The target is a bacterial MoaD/ThiS family protein.

Target sequence: MNGQITILYFGHLAEMLGRESEILFLPRTIHDIQGLMAHLARRGENWTVVFEKPRESMKITVNKQFSEASTPVQSGDEIAFVAFSMA

Starting nanobody (VHH) sequence: QVQLQESGGGLVQAGGSLRLSCAASGRNFSILLMGWYRQAPGKEREFVATINSGGSTDYADSVKGRFTISRDNAKNTVYLQMNSLKPEDTAVYYCAAFVELLTGGRYTVSKDSMYWGQGTQVTVSS

Predicted structure:
């Protein structure tokens, strides 16, 4: 069963991506943060810039716990991408 | 709301050391992540180091082995011990924090969860 996740974009990411949050219906092929970022990167433009080769300065939380690219993602999760600066 | 105050910057000779401090003050907040960024003249602001609420640290490659971030949870303060300083470390150093805020009886994150200090100048002479 496909469910949805909430994604929050903090800092310079909100300006670059033109939104502070979204609800995403999670494709069955996305199982972890790496897969989610690859999916977002395929939107093109600034999404590719941010998510194809993410900077080490970007931090990621899943349900308020700091996470890695391999961290699982499932229906009902809240994902935050946090960047204080573009560099 | 939250305020960040840096201190400890100054002029030091190459090979020397400095210790920066950043204190977070305010009401009804909890720190999830604090860290240091720096900006040299004519360059973009760049990541230096972070520490999360669990004590896990991360460093930019350019400072690994020379800089150490630490925190005092009781004081909502982070420190950056900078050793073996080089002229290329010259920059304004900014403290940053990502926090939860108490809203409607719950601690949550929102667009208002990101804070910066005013910056402190570090100058490393050769």
């Amino acid at each position: 069963m496909n469910g949805q996740i909430t994604i929050l974009y903090f800092g310079h990411l909100a300006e670059m991506l033109g939104r502070e949050s979204e609800i995403l219906f999670l494709p069955r092929t996305i199982h972890d943060i790496q897969g989610l970022m690859a999916h977002l990167a395929r939107r093109g433009e600034n999404w590719t810039v941010v998510f194809e080769k993410p900077r080490e300065s970007m931090k990621i939380t899943v349900n308020k716990q700091f996470s890695e690219a391999s961290t699982p993602v499932q229906s009902g999760d809240e994902i935050a991408f946090v960047a204080f600066s573009m560099a | 709301q939250v305020q960040l105050q840096e201190s400890g910057g100054g002029l030091v000779q190459a090979g020397g050391s400095l210790r920066l401090s950043c204190a977070a003050s305010g009401r009804n907040f909890s720190i999830l992540l604090m860290g240091w960024y720096r900006q040299a003249p004519g360059k973009e602001r760049e990541f230096v180091a972070t520490i999360n609420s669990g004590g896990s640290t991360d460093y930019a490659d350019s400072v690994k082995g020379r800089f150490t971030i630490s925190r005092d949870n009781a004081k909502n303060t982070v420190y950056l011990q900078m050793n073996s300083l080089k002229p290329e470390d010259t920059a304004v150093y900014y403290c940053a924090a990502f926090v939860e805020l108490l809203t409607g009886g719950r601690y949550t994150v929102s667009k208002d969860s990101m804070y910066w200090g005013q910056g402190t100048q570090v100058t490393v002479s050769s």

All structures and binding effects described here are computed, and none has been measured.

## Step 1: L33T

Binder Leu33, in CDR1, rests against target Lys59, Phe66 and Phe84. If L33T is introduced, binding is predicted to weaken relative to the starting design, which remains the running best. The variant cannot be placed reliably on the target. Threonine is shorter and more polar than leucine, and probably covers the two aromatic rings less well.

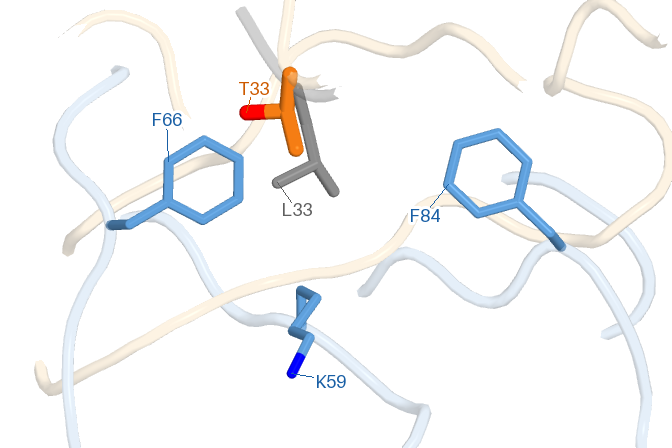
L33T is shown on the earlier design's pose, with the old side chain in gray, the new one in orange and target Lys59, Phe66 and Phe84 in blue. Dashes in these pictures mark polar contacts in a single prediction; the text goes by what most predictions agree on, which may be fewer bonds.

## Step 2: E100W

E100W replaces a CDR3 glutamate that forms a salt bridge with target Lys64. In the prediction, this binder binds more weakly than the running best. No dependable binding geometry emerges. The substitution removes a charge pair, and the large, rigid indole may fit too poorly to offer anything in return.

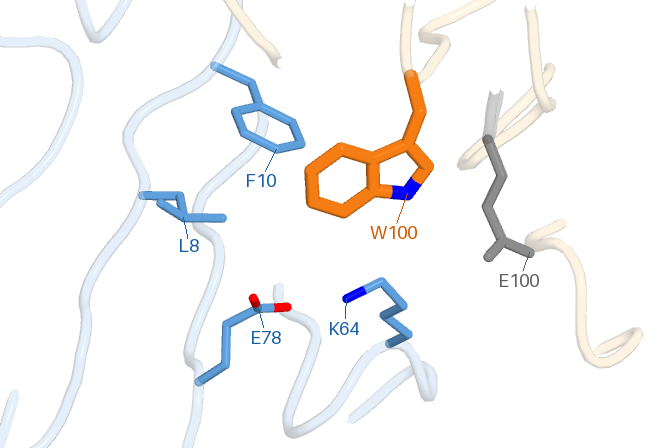
E100W is shown with target Leu8, Phe10, Lys64 and Glu78.

## Step 3: L33Y

L33Y puts an aromatic ring where the binder's leucine meets target Lys59, Phe66 and Phe84. The variant is expected to gain affinity and becomes the running best. Tyr33 keeps all three partners, while binder Leu32 and Glu100 both gain packing against target Lys64. The broader ring plausibly fills this aromatic patch better and lies well along the hydrocarbon stem of target Lys59.

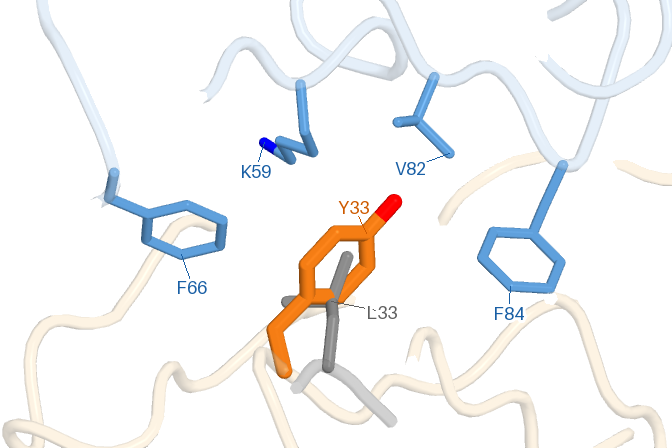
L33Y is shown with target Lys59, Phe66, Val82 and Phe84.

## Step 4: S110F

S110F enlarges a CDR3 serine that only grazes target Phe10. The predicted binding outlook is strongly negative, and serine stays. The variant has no trustworthy placement, so contacts cannot explain the loss. A phenyl ring may crowd the interface or distort the loop.

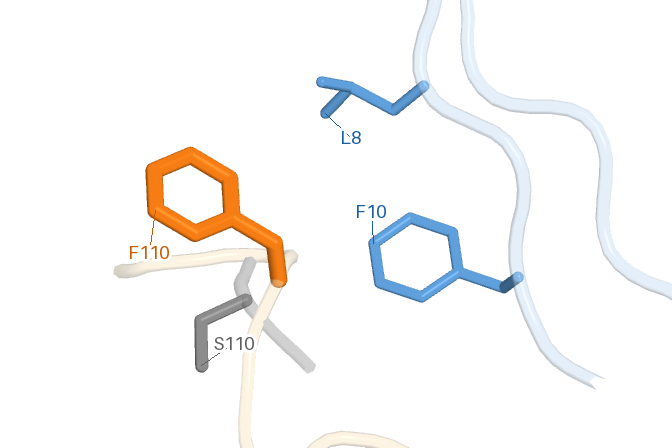
S110F is shown with target Leu8 and Phe10.

## Step 5: F98M

Binder Phe98, in CDR3, sits against target Phe10, Val82 and Phe84. The F98M mutant is expected to bind far less avidly than the running best and is dropped. Its position on the target is uncertain. Methionine is also hydrophobic, which suggests that this patch needs the flat, rigid shape of a phenyl ring as well.

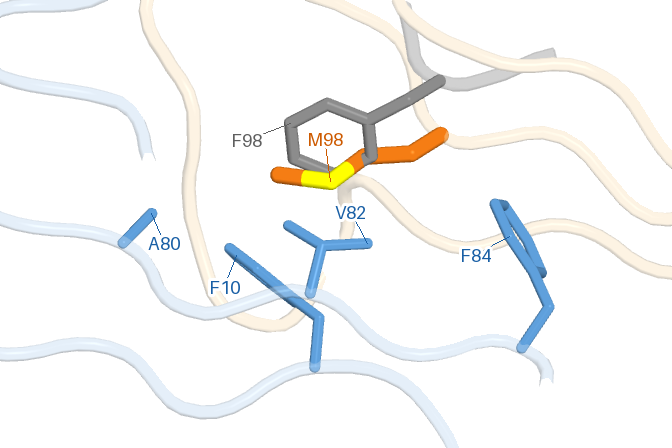
F98M is shown with target Phe10, Ala80, Val82 and Phe84.

## Step 6: M114V

Binder Met114, also in CDR3, contacts target Phe10, Gly11, Val82 and Phe84. If M114V is introduced, modelled binding weakens sharply, so methionine is retained. No reliable complex is obtained. Short, branched valine probably cannot follow methionine's path toward target Gly11, where the absence of a side chain allows a close approach.

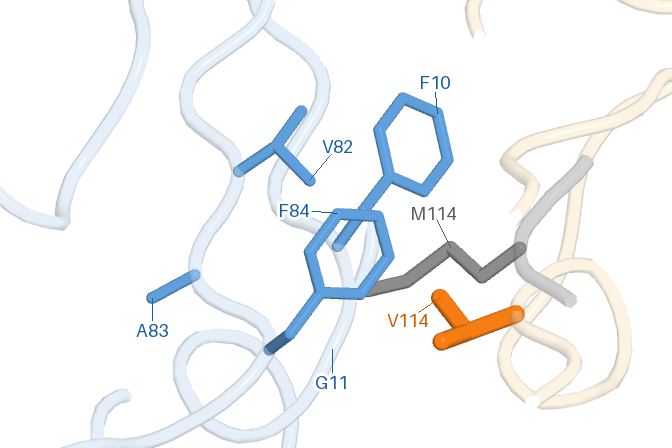
M114V is shown with target Phe10, Gly11, Val82, Ala83 and Phe84.

## Step 7: D58N

D58N neutralizes a CDR2 aspartate that forms a salt bridge with target Lys59. This binder is computed to bind much more weakly than the running best and is set aside. Its binding mode is unresolved. Because asparagine is nearly the same size as aspartate, the missing negative charge is the likeliest cause.

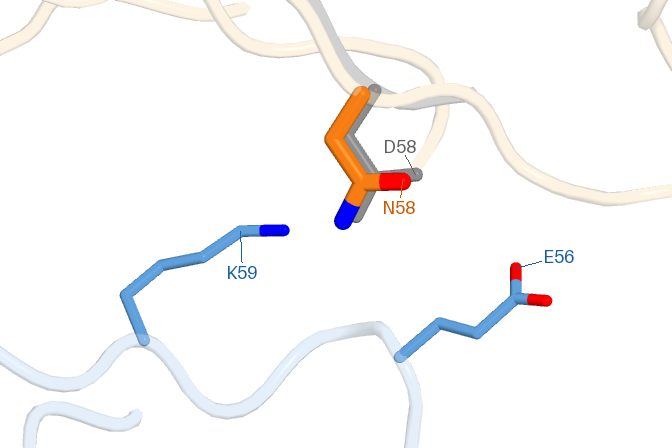
D58N is shown with target Glu56 and Lys59.

## Step 8: T50D

Binder Thr50, in CDR2, lies against target Lys59. The T50D variant is predicted to keep roughly the affinity of the running best and is not carried forward. Asp50 forms a salt bridge with that lysine, but binder Leu32 loses contact with target Lys64, and binder Phe47 with target Glu56 and Lys59. These losses may offset the new bridge, which could add little when binder Asp58 already pairs with the same charge.

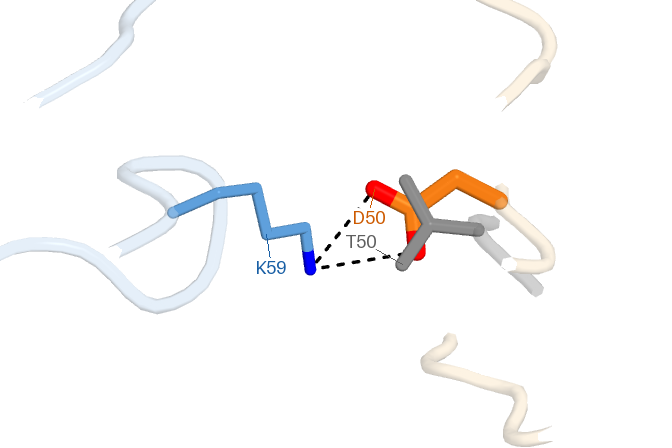
T50D is shown with target Lys59.

## Step 9: Y33D

Y33D exchanges the CDR1 ring that contacts target Lys59, Phe66 and Phe84 for a small acid. The computed outlook for binding is very unfavorable, and tyrosine stays. The variant finds no well-defined position on the target. Despite the nearby lysine, aspartate probably gives up too much nonpolar contact and is costly to bury beside two phenylalanines.

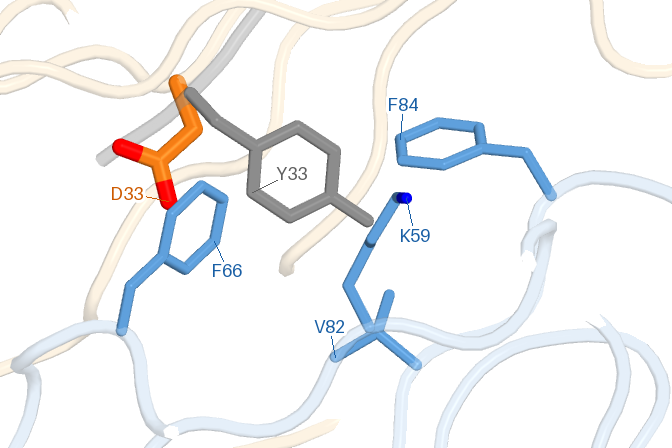
Y33D is shown on the earlier design's pose, with target Lys59, Phe66, Val82 and Phe84.

## Step 10: V109L

Binder Val109, in CDR3, touches target Phe10. The V109L mutant is expected to bind more avidly than the running best, which now becomes L33Y/V109L. Leu109 keeps the contact with target Phe10 and also reaches Leu8 on the same strand. Its extra length appears to extend the hydrophobic surface that the loop covers.

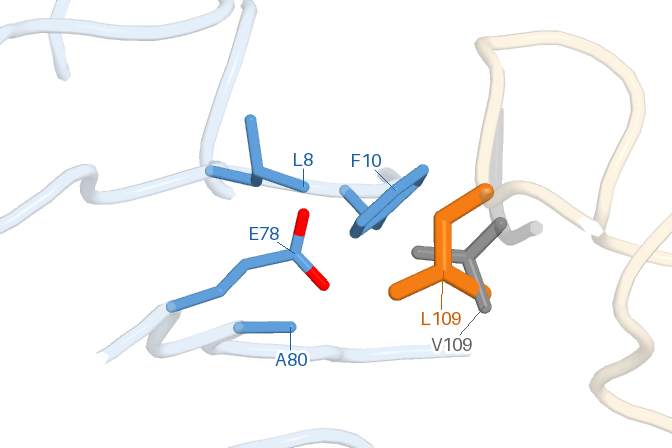
V109L is shown with target Leu8, Phe10, Glu78 and Ala80.

## Step 11: N52I

Binder Asn52, in CDR2, leans on target Phe66. If N52I is introduced, predicted binding stays about the same, and asparagine is kept. Ile52 touches the same ring. Binder Leu32 and Tyr33 gain contacts with target Phe66 and Val82, respectively, while target Lys59 gains a hydrogen bond from binder Thr50 and loses its contact with binder Phe47. These changes bring no clear net benefit, suggesting that added hydrophobicity matters little here.

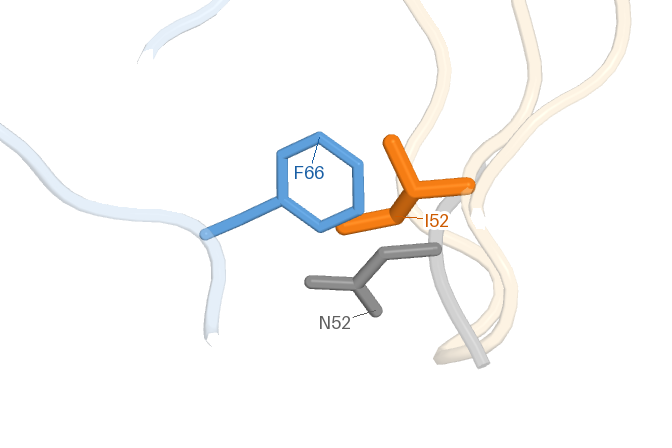
N52I is shown with target Phe66.

## Step 12: F98W

F98W enlarges the CDR3 ring that meets target Phe10, Val82 and Phe84. As modelled, this binder binds far more weakly than the running best and is dropped. It cannot be positioned with confidence. Together with F98M, the result suggests a closely fitted site where neither a flexible chain nor a larger ring can stand in for phenylalanine.

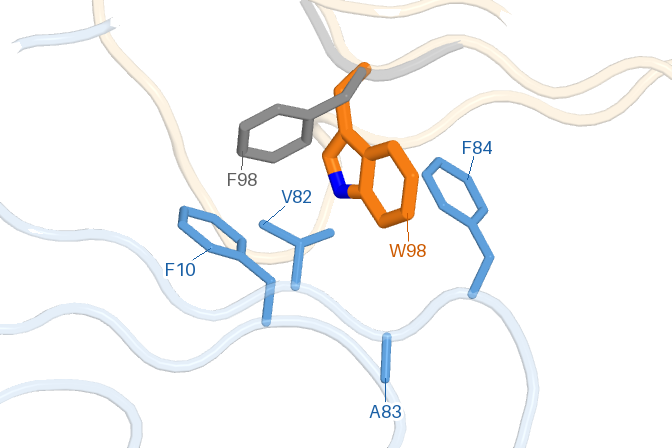
F98W is shown on the earlier design's pose, with target Phe10, Val82, Ala83 and Phe84.

## Step 13: M114E

In the running best, binder Met114 contacts target Phe10, Gly11 and Phe84. The M114E variant is predicted to lose affinity and is not kept. The binder shifts, with Glu114 lying against target Phe84 and Ser85 and hydrogen bonding to the Ser85 backbone. Binder Leu32 and Tyr33 now touch target Phe10, and Tyr33 hydrogen bonds to target Thr61 but leaves Lys59 and Phe84. Binder Tyr37 loses target Ser85. The carboxylate probably suits methionine's nonpolar site poorly, and the new contacts seem not to compensate.

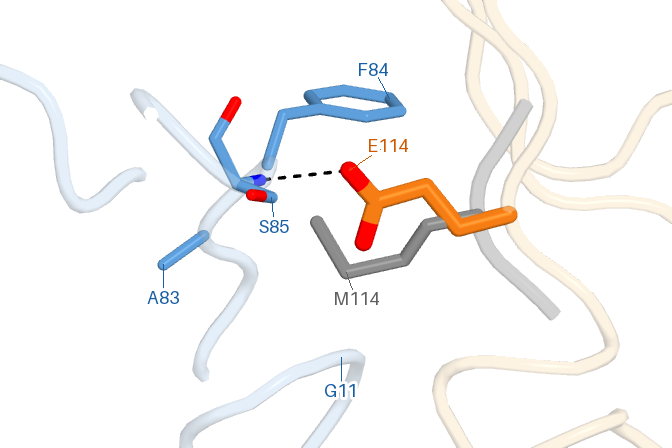
M114E is shown with the old binder laid onto the new pose, beside target Gly11, Ala83, Phe84 and Ser85.

## Step 14: M114K

M114K places a positive charge where the binder's methionine meets target Phe10, Gly11 and Phe84. The predicted binding outlook is strongly negative, and the running best is unchanged. No credible bound arrangement is found. Lysine is long and flexible like methionine, so its charge is the likely problem. The three replacements at this position point to a need for both reach and nonpolar character.

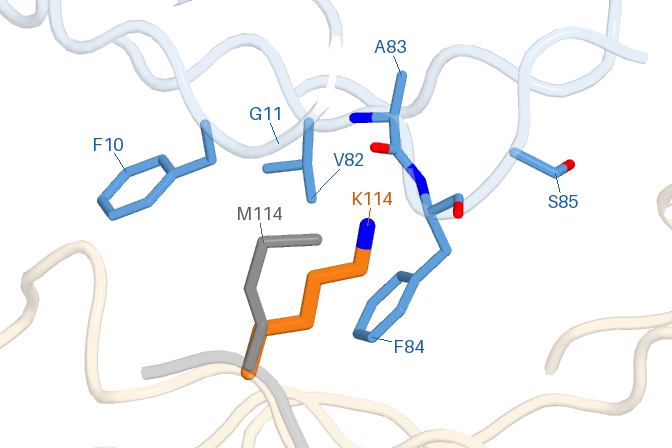
M114K is shown on the earlier design's pose, with target Phe10, Gly11, Val82, Ala83, Phe84 and Ser85.

## Step 15: E100L

Binder Glu100 both lies against target Lys64 and forms a salt bridge with it. The E100L mutant is expected to bind more avidly than the running best and takes its place. Leu100 still contacts the lysine, and binder Phe98 gains target Thr61, although the salt bridge and a backbone hydrogen bond from binder Tyr107 to target Lys64 are lost. Leucine may cover the lysine's hydrocarbon stem at a lower desolvation cost than glutamate, without the bulk of tryptophan.

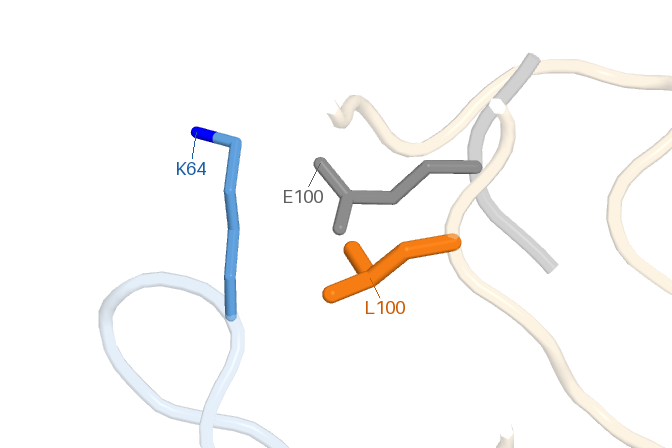
E100L is shown with target Lys64.

## Step 16: Y33L

Y33L restores the starting CDR1 residue, replacing a tyrosine that now contacts target Lys59 and Phe66 and hydrogen bonds to the backbone of target Ile60 and Ser67. If this substitution is introduced, binding is predicted to weaken, so tyrosine is retained. Leu33 keeps both packing partners but cannot make the hydrogen bonds. Binder Leu32 gains target Phe66, while binder Phe47 and Phe98 lose target Glu56 and Thr61, respectively. Tyrosine's advantage may therefore come from its hydroxyl as well as its ring.

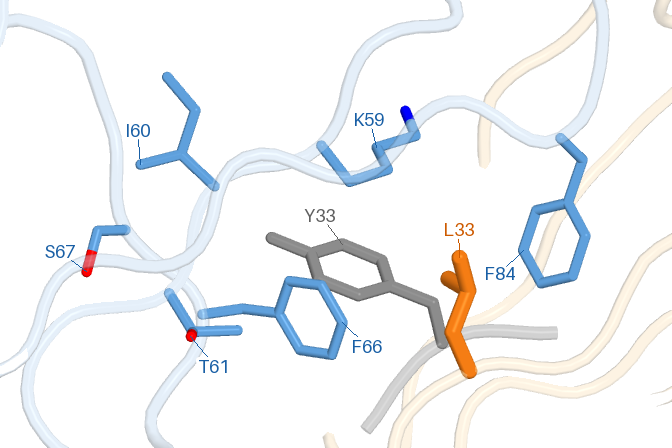
Y33L is shown with target Lys59, Ile60, Thr61, Phe66, Ser67 and Phe84.

## The overall best design

The best design of the series carries L33Y/E100L/V109L. It is predicted to bind far more strongly than the starting design, and its interface is modelled with confidence.

Final sequence: QVQLQESGGGLVQAGGSLRLSCAASGRNFSILYMGWYRQAPGKEREFVATINSGGSTDYADSVKGRFTISRDNAKNTVYLQMNSLKPEDTAVYYCAAFVLLLTGGRYTLSKDSMYWGQGTQVTVSS

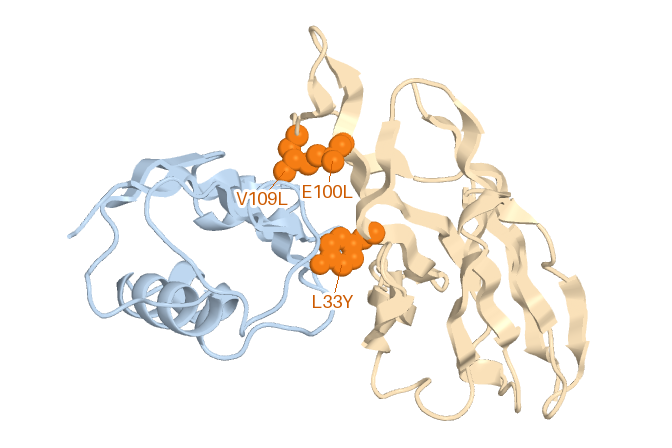
The final complex is shown with the target in pale blue, the binder in pale orange and the side chains that differ from the start as orange spheres.

## What the target wants from a binder

The predictions favor closely fitted nonpolar side chains over target Phe10, Val82 and Phe84. In the binder, phenylalanine at 98 and methionine at 114 outperform every replacement tried, and leucine at 109 extends the coverage to target Leu8. Binder Tyr37, Ala96 and Trp116 also surround target Phe84, and binder Phe47 pairs backbone to backbone with target Ala87, but these positions are untested.

Around target Lys59 and Phe66, the favored binder residues are tyrosine at 33, which combines packing with hydrogen bonds to the target's backbone, and aspartate at 58, which supplies a salt bridge. The two target lysines differ in this respect: Lys59 appears to need its acidic partner, whereas Lys64 is better served by leucine at binder position 100. A second acid at 50 or an isoleucine at 52 brings no clear predicted gain.

The predictions disfavor small polar or acidic residues at binder position 33, loss of the charge at 58, methionine at 98, and valine or either charge at 114. They also disfavor added aromatic bulk in the form of tryptophan at 98 or 100 or phenylalanine at 110.